User: The target is a PaaI family thioesterase from Phyllobacteriaceae, an enzyme family that cleaves thioester bonds. The sequence may be one domain of a longer protein.

Target sequence: MSADQSRLDAMKTFLAEAFAPWVKALNIEPVDVSEAGAVFRIPAGDNLARTGGIVCGQALSAIADTVGVLTLIGINDDGRIMTTVDMTTHFMRPVSTGDIEATVTILSNGRRMATARIDIRQVGSPKVCAGATCAYAYMG

The binder is a nanobody of 114 residues.

Starting binder sequence: QVQLVESGGGLVQVGGSLRLSCVVSGSFFGYFDVGWYRQAPGKRREMVADISFDDSTKYAGSVKGRFTISRDNAKKTSYLQMNNVKPEDTGVYYCRLKTNSNYWGQGTQVTVSS

Backbone model:
Amino acid sequence: MSADQSRLDAMKTFLAEAFAPWVKALNIEPVDVSEAGAVFRIPAGDNLARTGGIVCGQALSAIADTVGVLTLIGINDDGRIMTTVDMTTHFMRPVSTGDIEATVTILSNGRRMATARIDIRQVGSPKVCAGATCAYAYMG
Amino acid sequence: QVQLVESGGGLVQVGGSLRLSCVVSGSFFGYFDVGWYRQAPGKRREMVADISFDDSTKYAGSVKGRFTISRDNAKKTSYLQMNNVKPEDTGVYYCRLKTNSNYWGQGTQVTVSS
């Protein structure tokens, strides 16, 4: 099993074991991971949408926070505990239900802090619909 | 795959001491609470001690003041220090990683002899 497959398996396990049912209902699927970041697929259904088939901002913010955490879980193999310090999300274009993709880029990952960028787009489109920057602190 | 392996059990004299260890595989050990449980023959598995992710602890009344639970996140290990052991402490000791589905170790036998 490759190191990247082991990281993906750890991310999937953590998602199943650590998060409340409503977060798991986001249907986040880890697709790829490396030390530089990760890619996730979200088959966003009506349960995440407002009337009219637009994925709500609350779901997009939850996706961004969750995928940032999962990426660091997959990359870090040292038992460090992180907590989200802040997140800034920009909603630039409507996101329709269907296949969406979240790309996480690790901007820094030091001893006490990590910073990640999350870009959300429709699968098949180059346009970023929502973006987030997340900062994390390591406890202990 | 998450696995827990207990060790350190054995024979110990009444009033003696023993230290149990629980090593956990996987990268996210520190995010979850760890519990130690014990089961005597013919009895229910009972809680002995819990340690939260923030290191706060809880003990069963029967062991409070005698047992100490601790954890080392870098080593992915929980410890149960058993002091002033009594015959009623005899049993199989299990560790539990308190996730949504819960993971248990195989257990380690502690036998207290007079």

Numbering runs sequentially along each chain as shown. Where does the binder sit?

Expert: On two helical stretches of the target, Arg7 to Ala18 and Ile73 to Asn76, and the loops beside them, Phe19 and Asp77 to Met82. The site mixes greasy residues (Phe14, Ile73, Ile81) with acidic ones (Glu17, Asp77, Asp78). The binder reaches it mainly through CDR1 and CDR3. Everything said here about structure or outcome is a model's prediction, not a laboratory measurement.

User: The first step pairs S27I in CDR1 with S101T in CDR3. Binder Ser27 rests against target Asp77, while Ser101 hydrogen-bonds to target Glu17 through both its side chain and its backbone. Does this pair of edits render the binder less effective at binding the target?

Expert: No; it is predicted to be about equally effective, so the starting design remains the running best. Ile27 turns from Asp77 to target Thr13 and Glu17, and Thr101 keeps both kinds of hydrogen bond. That fits threonine carrying the same hydroxyl group as serine.

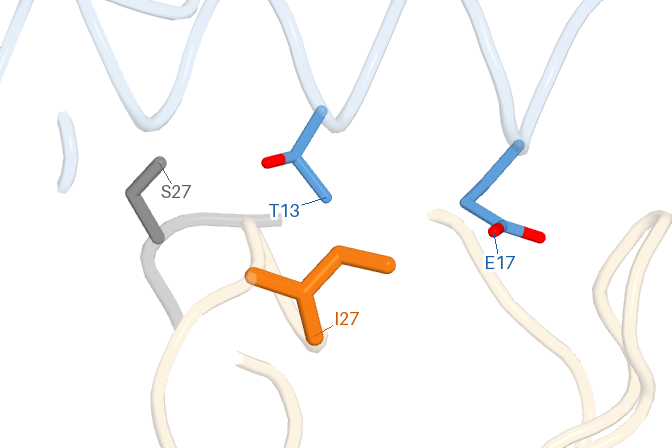
S27I, with the old binder laid onto the new pose and target residues Thr13 and Glu17 drawn; the old side chain is gray, the new one orange and the target blue. Dashes in these pictures mark polar contacts in a single prediction; the text counts only contacts that most of the models share.

User: Next come S27N and Y31V, both in CDR1. Tyr31 packs against target Phe14, Ile73 and Ile81, and its side chain hydrogen-bonds to the backbone of Arg80 and Met82. Tell me what this pair does to affinity for the target.

Expert: It lowers it, by a wide margin in the prediction, and both edits are dropped. The model finds no placement it trusts, so there are no new contacts to read. Valine has neither tyrosine's ring nor its hydroxyl, which probably hurts, but S27N could share the blame.

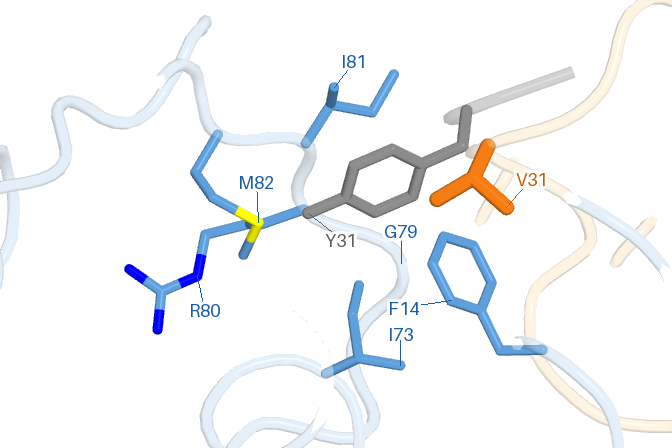
Y31V, with target residues Phe14, Ile73, Gly79, Arg80, Ile81 and Met82.

User: This step takes F32Y in CDR1 with F53H in CDR2. Phe32 packs on target Phe14, Glu17 and Ala18; Phe53 only grazes Ile81. Does the pair improve binding, or is it a liability?

Expert: It's a liability, and a large one as modelled, so the running best stands. Again no reliable pose emerges. Both edits add polarity where a purely greasy ring had been, which may be the trouble, though the two effects can't be separated.

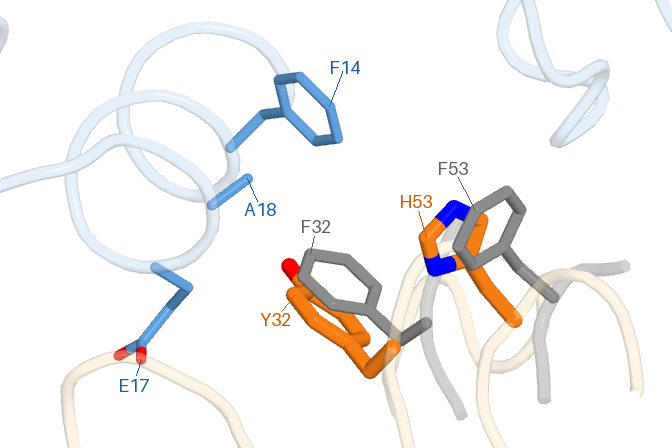
F32Y and F53H, with target residues Phe14, Glu17 and Ala18.

User: S27I returns, now beside N102G in CDR3. Ser27 still touches Asp77, and Asn102 makes only slight contact with Glu17. Is the S27I, N102G variant going to bind the target worse?

Expert: No, about equally, by prediction, and neither edit is carried forward. Ile27 again settles on Thr13 and Glu17, while Gly102 stays as marginal as the asparagine was. The neighbouring Phe28 gives up Thr13 but picks up Ala10, Met11 and Gly74. Little seems to depend on the side chain at 102.

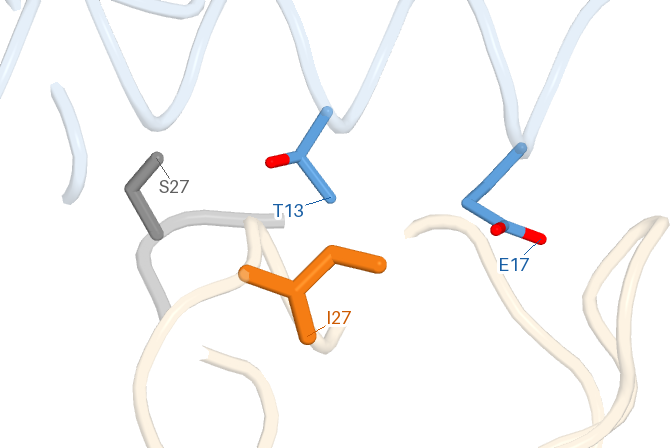
S27I, with the old binder laid onto the new pose and target residues Thr13 and Glu17 drawn.

User: Now Y31R with S101P. Tyr31 has its packing and backbone hydrogen bonds as before, and Ser101 is bonded to Glu17. Can this pair be regarded as beneficial for engagement of the target?

Expert: No, it is detrimental, and strongly so in the computed ranking; both edits are discarded. The model offers no dependable pose. Arginine replaces an aromatic ring with a flexible charged chain, a likely poor match for Phe14, Ile73 and Ile81, but S101P may contribute too.

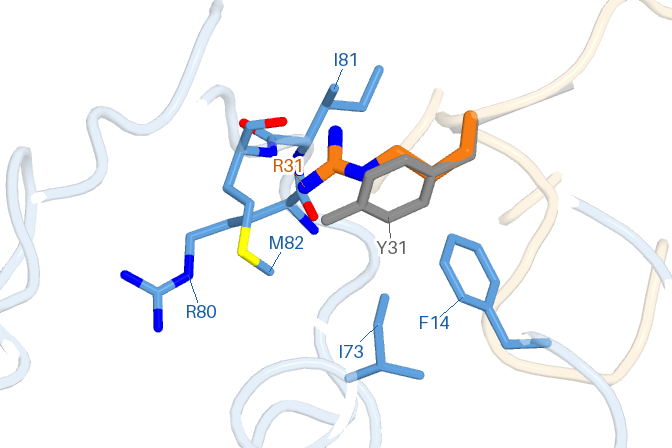
Y31R, with the variant laid onto the earlier design's pose and target residues Phe14, Ile73, Arg80, Ile81 and Met82 drawn.

User: The next edits are G30Q and Y103E. Gly30 in CDR1 is just within reach of Ile81. Tyr103 in CDR3 packs on Glu17 and hydrogen-bonds to it. Assuming this variant were built, would it beat the running best at binding the target?

Expert: Probably not; it is predicted to fall short, plainly though not drastically. The running best is unchanged. Gln30 gains packing on Gly79, but Glu103 holds no lasting contact with the target. Two negative charges, Glu103 and the target's Glu17, would be expected to repel. Phe32 also loses Phe14, so the damage isn't confined to one spot.

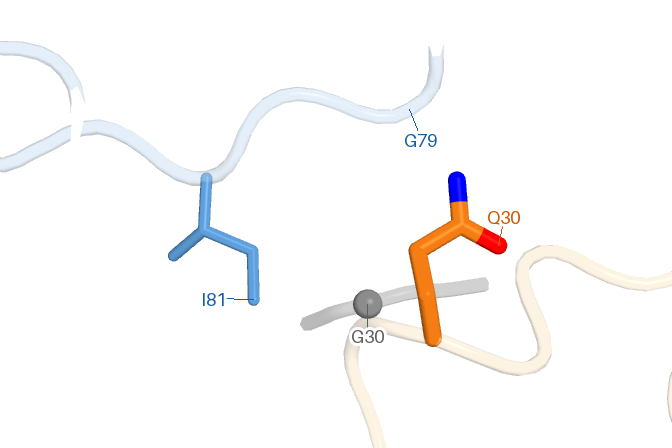
G30Q, with target residues Gly79 and Ile81.

User: This step joins F28L and Y31W, both in CDR1. Phe28 packs on Thr13 and Phe14, and Tyr31 has its packing and its hydrogen bonds to the backbone of Arg80 and Met82. Does the pair render the binder less effective at binding the target?

Expert: Yes, less effective, by a clear but not extreme margin in the prediction, so both edits are set aside. Leu28 keeps Thr13 and Phe14. Trp31 keeps the greasy packing and adds Met82, but makes no hydrogen bonds. Their loss may matter, as may the loss of an aromatic ring at 28; the contacts don't settle which.

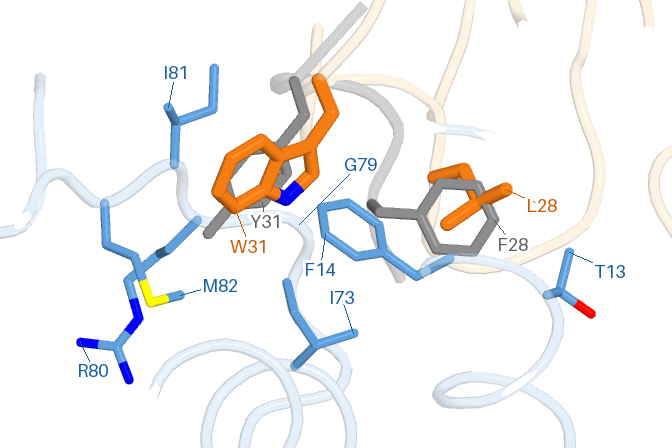
Y31W and F28L, with target residues Thr13, Phe14, Ile73, Gly79, Arg80, Ile81 and Met82.

User: Y31D comes with S101R. The same Tyr31 contacts are at stake, along with the hydrogen bonds from Ser101 to Glu17. Tell me what these edits do to affinity for the target.

Expert: They lower it severely, according to the model, and the running best holds. No credible pose is found. Aspartate is small and charged, with no ring to cover Phe14, Ile73 and Ile81, so it is a plausible culprit, but S101R was changed alongside it.

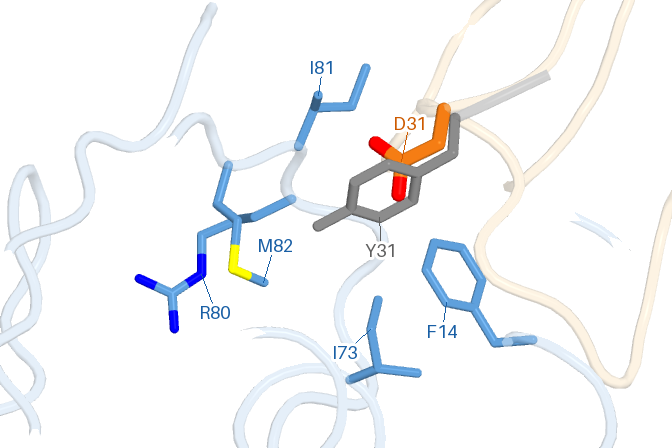
Y31D, with the variant laid onto the earlier design's pose and target residues Phe14, Ile73, Arg80, Ile81 and Met82 drawn.

User: Now G30S with Y31F. Gly30 grazes Ile81; Y31F removes only the hydroxyl that Tyr31 uses for hydrogen bonding. Does the pair improve binding, or is it a liability?

Expert: Neither; it's neutral as predicted, and the running best is kept. Phe31 still packs on Phe14, Ile73 and Ile81, and adds Gly79 and Arg80. Ser30 hydrogen-bonds to the backbone of Gly79. Ser27 and Lys76 both lose Asp77. The retained ring may carry most of the value at 31, although Ser30's new bond could be masking a cost.

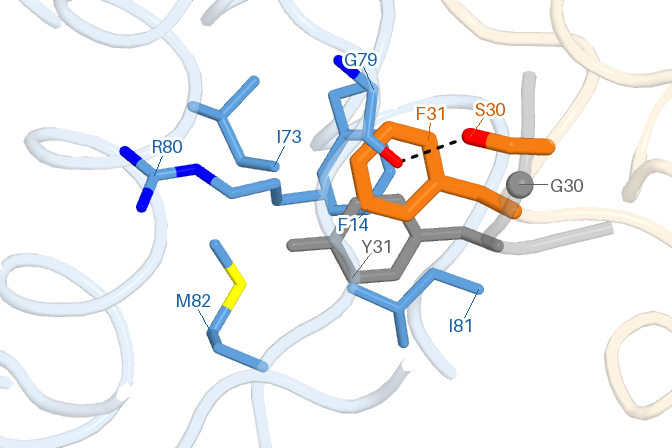
Y31F and G30S, with target residues Phe14, Ile73, Gly79, Arg80, Ile81 and Met82.

User: Y31R is tried again, this time with Y103G. Tyr31 is as described, and Tyr103 packs on and hydrogen-bonds to Glu17. Is this variant going to bind the target worse?

Expert: Yes, much worse by prediction, and neither edit is kept. Once more there is no pose to trust. Glycine has no side chain to replace Tyr103's contacts, and arginine again removes the ring at 31, so either loss could be responsible.

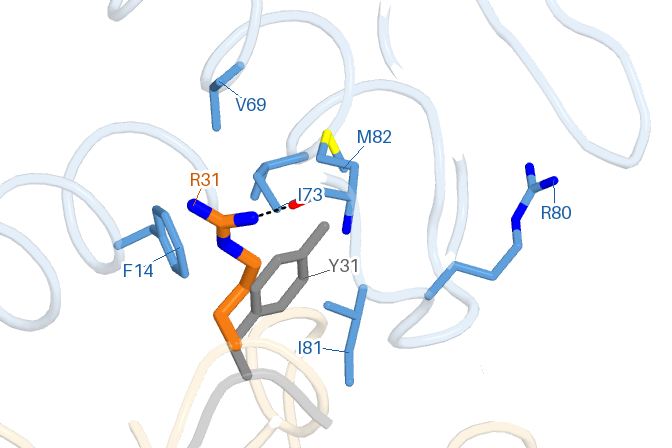
Y31R, with target residues Phe14, Val69, Ile73, Arg80, Ile81 and Met82.

User: This step sets G26F beside S27I. Gly26, at the start of CDR1, has no steady contact with the target, and Ser27 rests on Asp77. Can the pair be regarded as beneficial for engagement of the target?

Expert: Yes, it is predicted to be beneficial, by a plain margin, and the variant with Phe26 and Ile27 becomes the running best. Phe26 packs on Thr13, and Ile27 lies against Asp77 and Asp78. Lys76 loses its salt bridge with Asp77, evidently without ruining the result. S27I was neutral in two earlier pairs, which hints that the added aromatic surface at 26 helps, but G26F hasn't been tested alone.

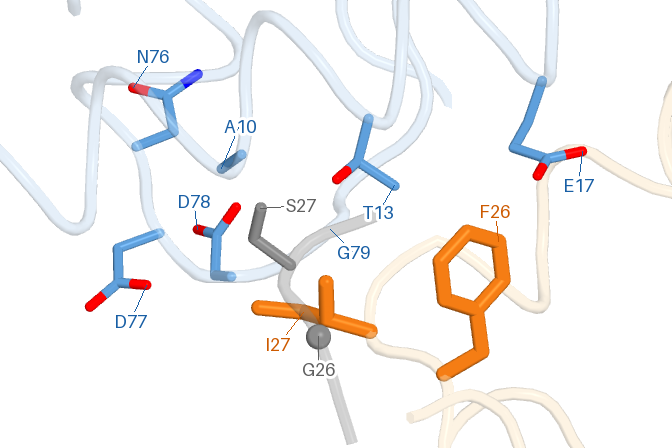
S27I and G26F, with target residues Ala10, Thr13, Glu17, Asn76, Asp77, Asp78 and Gly79.

User: Onto that design go G30S and Y103W. Gly30 barely meets Ile81, and Tyr103 packs on and hydrogen-bonds to Glu17. Assuming this variant were built, would it beat the running best at binding the target?

Expert: Most likely, yes; the prediction puts it plainly ahead, and it takes over as the running best with both edits kept. Trp103 packs on Thr13 as well as Glu17, giving up the hydrogen bond, and Ser30 bonds to the backbone of Gly79. The whole pose shifts, bringing Phe26 onto Ala10 and Phe14, and Ile27 onto Arg7. Tryptophan's larger ring system may explain part of the gain, but the edits came together.

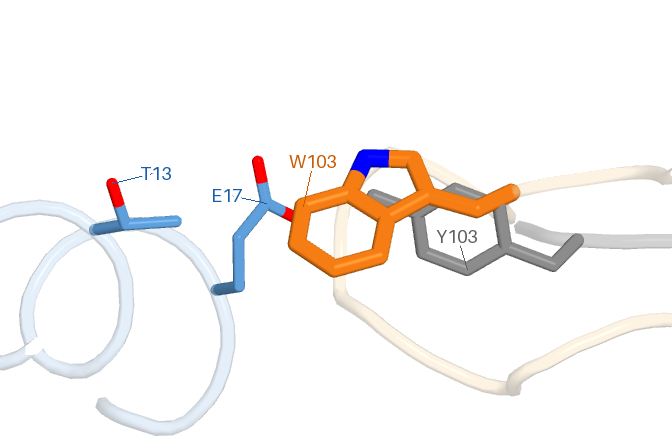
Y103W, with target residues Thr13 and Glu17.

User: Next, I27R and S30H. Ile27 now packs on Arg7 and Ala10, and Ser30's side chain hydrogen-bonds to the backbone of Gly79. Does the pair render the binder less effective at binding the target?

Expert: Yes, far less effective in the model's estimate, so Ile27 and Ser30 stay. His30 keeps the Gly79 bond and also packs on Gly79 and Ile81. Arg27 makes only faint contacts, and Phe26 loses Ala10 and Phe14. A positive charge near the target's Arg7 is probably unwelcome, which points towards 27 without clearing S30H.

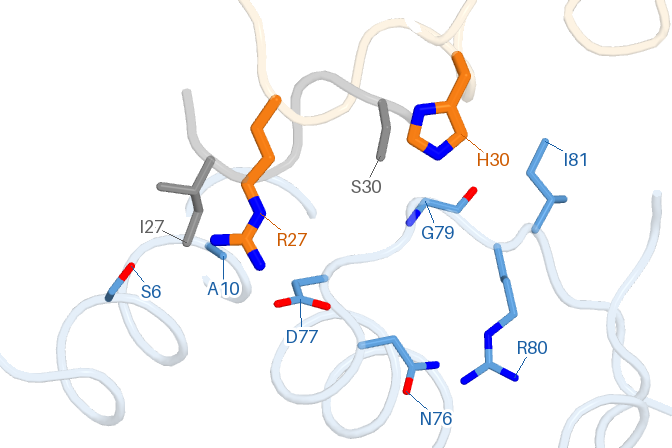
I27R and S30H, with target residues Ser6, Ala10, Asn76, Asp77, Gly79, Arg80 and Ile81.

User: Now Y31Q, with W103Y restoring the original residue at 103. In the running best, Tyr31 packs on Phe14, Ile73, Asp77, Gly79, Arg80 and Ile81, and hydrogen-bonds to the backbone of Asp78 and Gly79. Trp103 packs on Thr13 and Glu17. Tell me what this does to affinity for the target.

Expert: It lowers it greatly, by prediction, and both edits are rejected. Gln31 still hydrogen-bonds, to the backbone of Gly79 and Arg80, but packs only on Phe14. Tyr103 regains its hydrogen bond to Glu17 and loses Thr13. Hydrogen bonds apparently don't make up for the lost aromatic packing, though the split between the two positions is unknown.

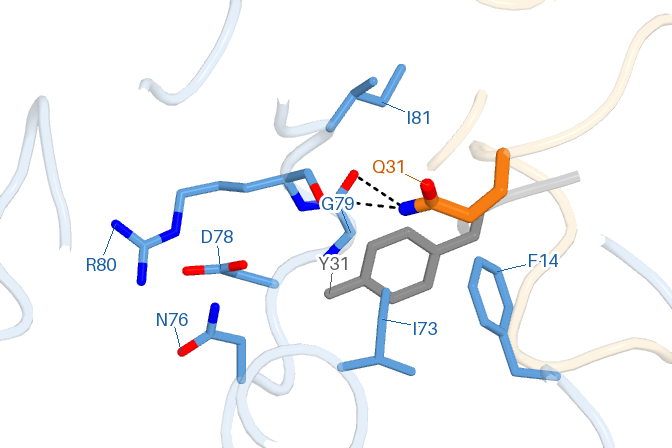
Y31Q, with target residues Phe14, Ile73, Asn76, Asp78, Gly79, Arg80 and Ile81.

User: S30L and Y31N follow. Ser30 has its bond to the backbone of Gly79, and Tyr31 its broad packing and its two backbone partners. Does the pair improve binding, or is it a liability?

Expert: It's a heavy liability as computed, and the running best is untouched. Leu30 packs on Ile81 but can't replace serine's hydrogen bond. Asn31 keeps only Phe14 and a bond to the backbone of Gly79. Phe26 and Ile27 also lose contacts nearby. The small, polar asparagine probably leaves much of the greasy surface uncovered, with S30L a possible accomplice.

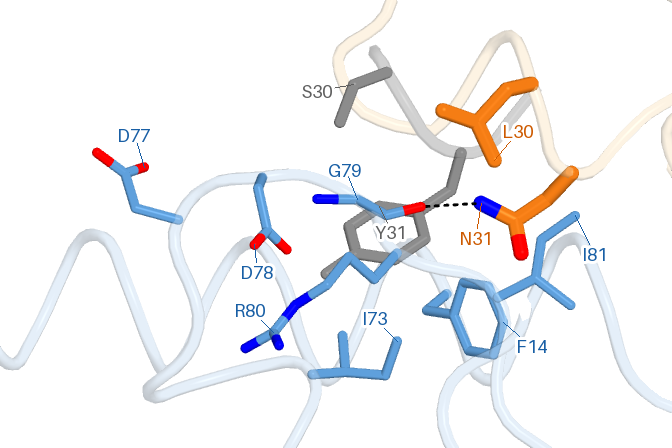
Y31N and S30L, with target residues Phe14, Ile73, Asp77, Asp78, Gly79, Arg80 and Ile81.

User: So which design stands at the end?

Expert: The one carrying G26F, S27I, G30S and Y103W, predicted to bind far better than the start.

Final binder sequence: QVQLVESGGGLVQVGGSLRLSCVVSFIFFSYFDVGWYRQAPGKRREMVADISFDDSTKYAGSVKGRFTISRDNAKKTSYLQMNNVKPEDTGVYYCRLKTNSNWWGQGTQVTVSS

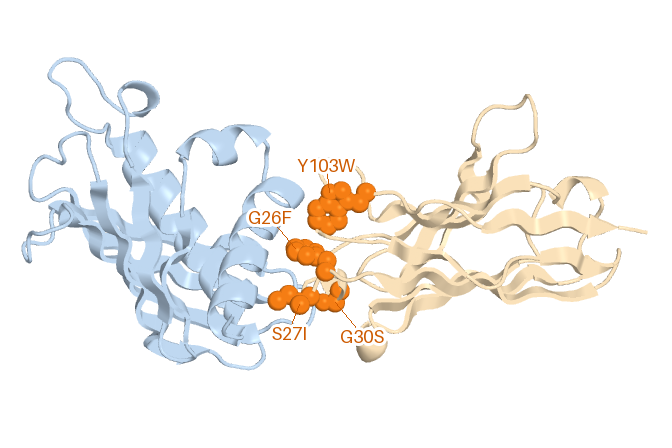
The whole final complex, with the target pale blue, the binder pale orange and the side chains that differ from the start as orange spheres.

User: What does this target want from a binder?

Expert: The predictions favor a greasy, aromatic CDR1 backed by a CDR3 that holds Glu17.

Position 31 wants an aromatic ring over Phe14, Ile73 and Ile81. Tyrosine is the safest choice; phenylalanine comes out even alongside G30S, and tryptophan worse alongside F28L. Valine, arginine, aspartate, glutamine and asparagine all appear in variants that fall far behind, though always with a second edit.

Phenylalanine suits 26, 28 and 32, which cover Ala10, Thr13, Phe14 and their neighbours. The evidence is thin, since each position was edited only once, and never alone. Isoleucine at 27 is tolerated or part of a gain, while asparagine and arginine there belong to much weaker variants. At 30, a small serine that can reach the backbone of Gly79 looks best; glutamine, histidine and leucine all sit in losing pairs.

In CDR3, Thr99, Asn100 and Ser101 gather around Glu17, and threonine can stand in for Ser101. Position 103 favors a large aromatic, with tryptophan in the best design. Avoid glutamate there, facing Glu17, and glycine, which offers no side chain. The salt bridge from Lys76 to Asp77 seems dispensable, since the best design does without it.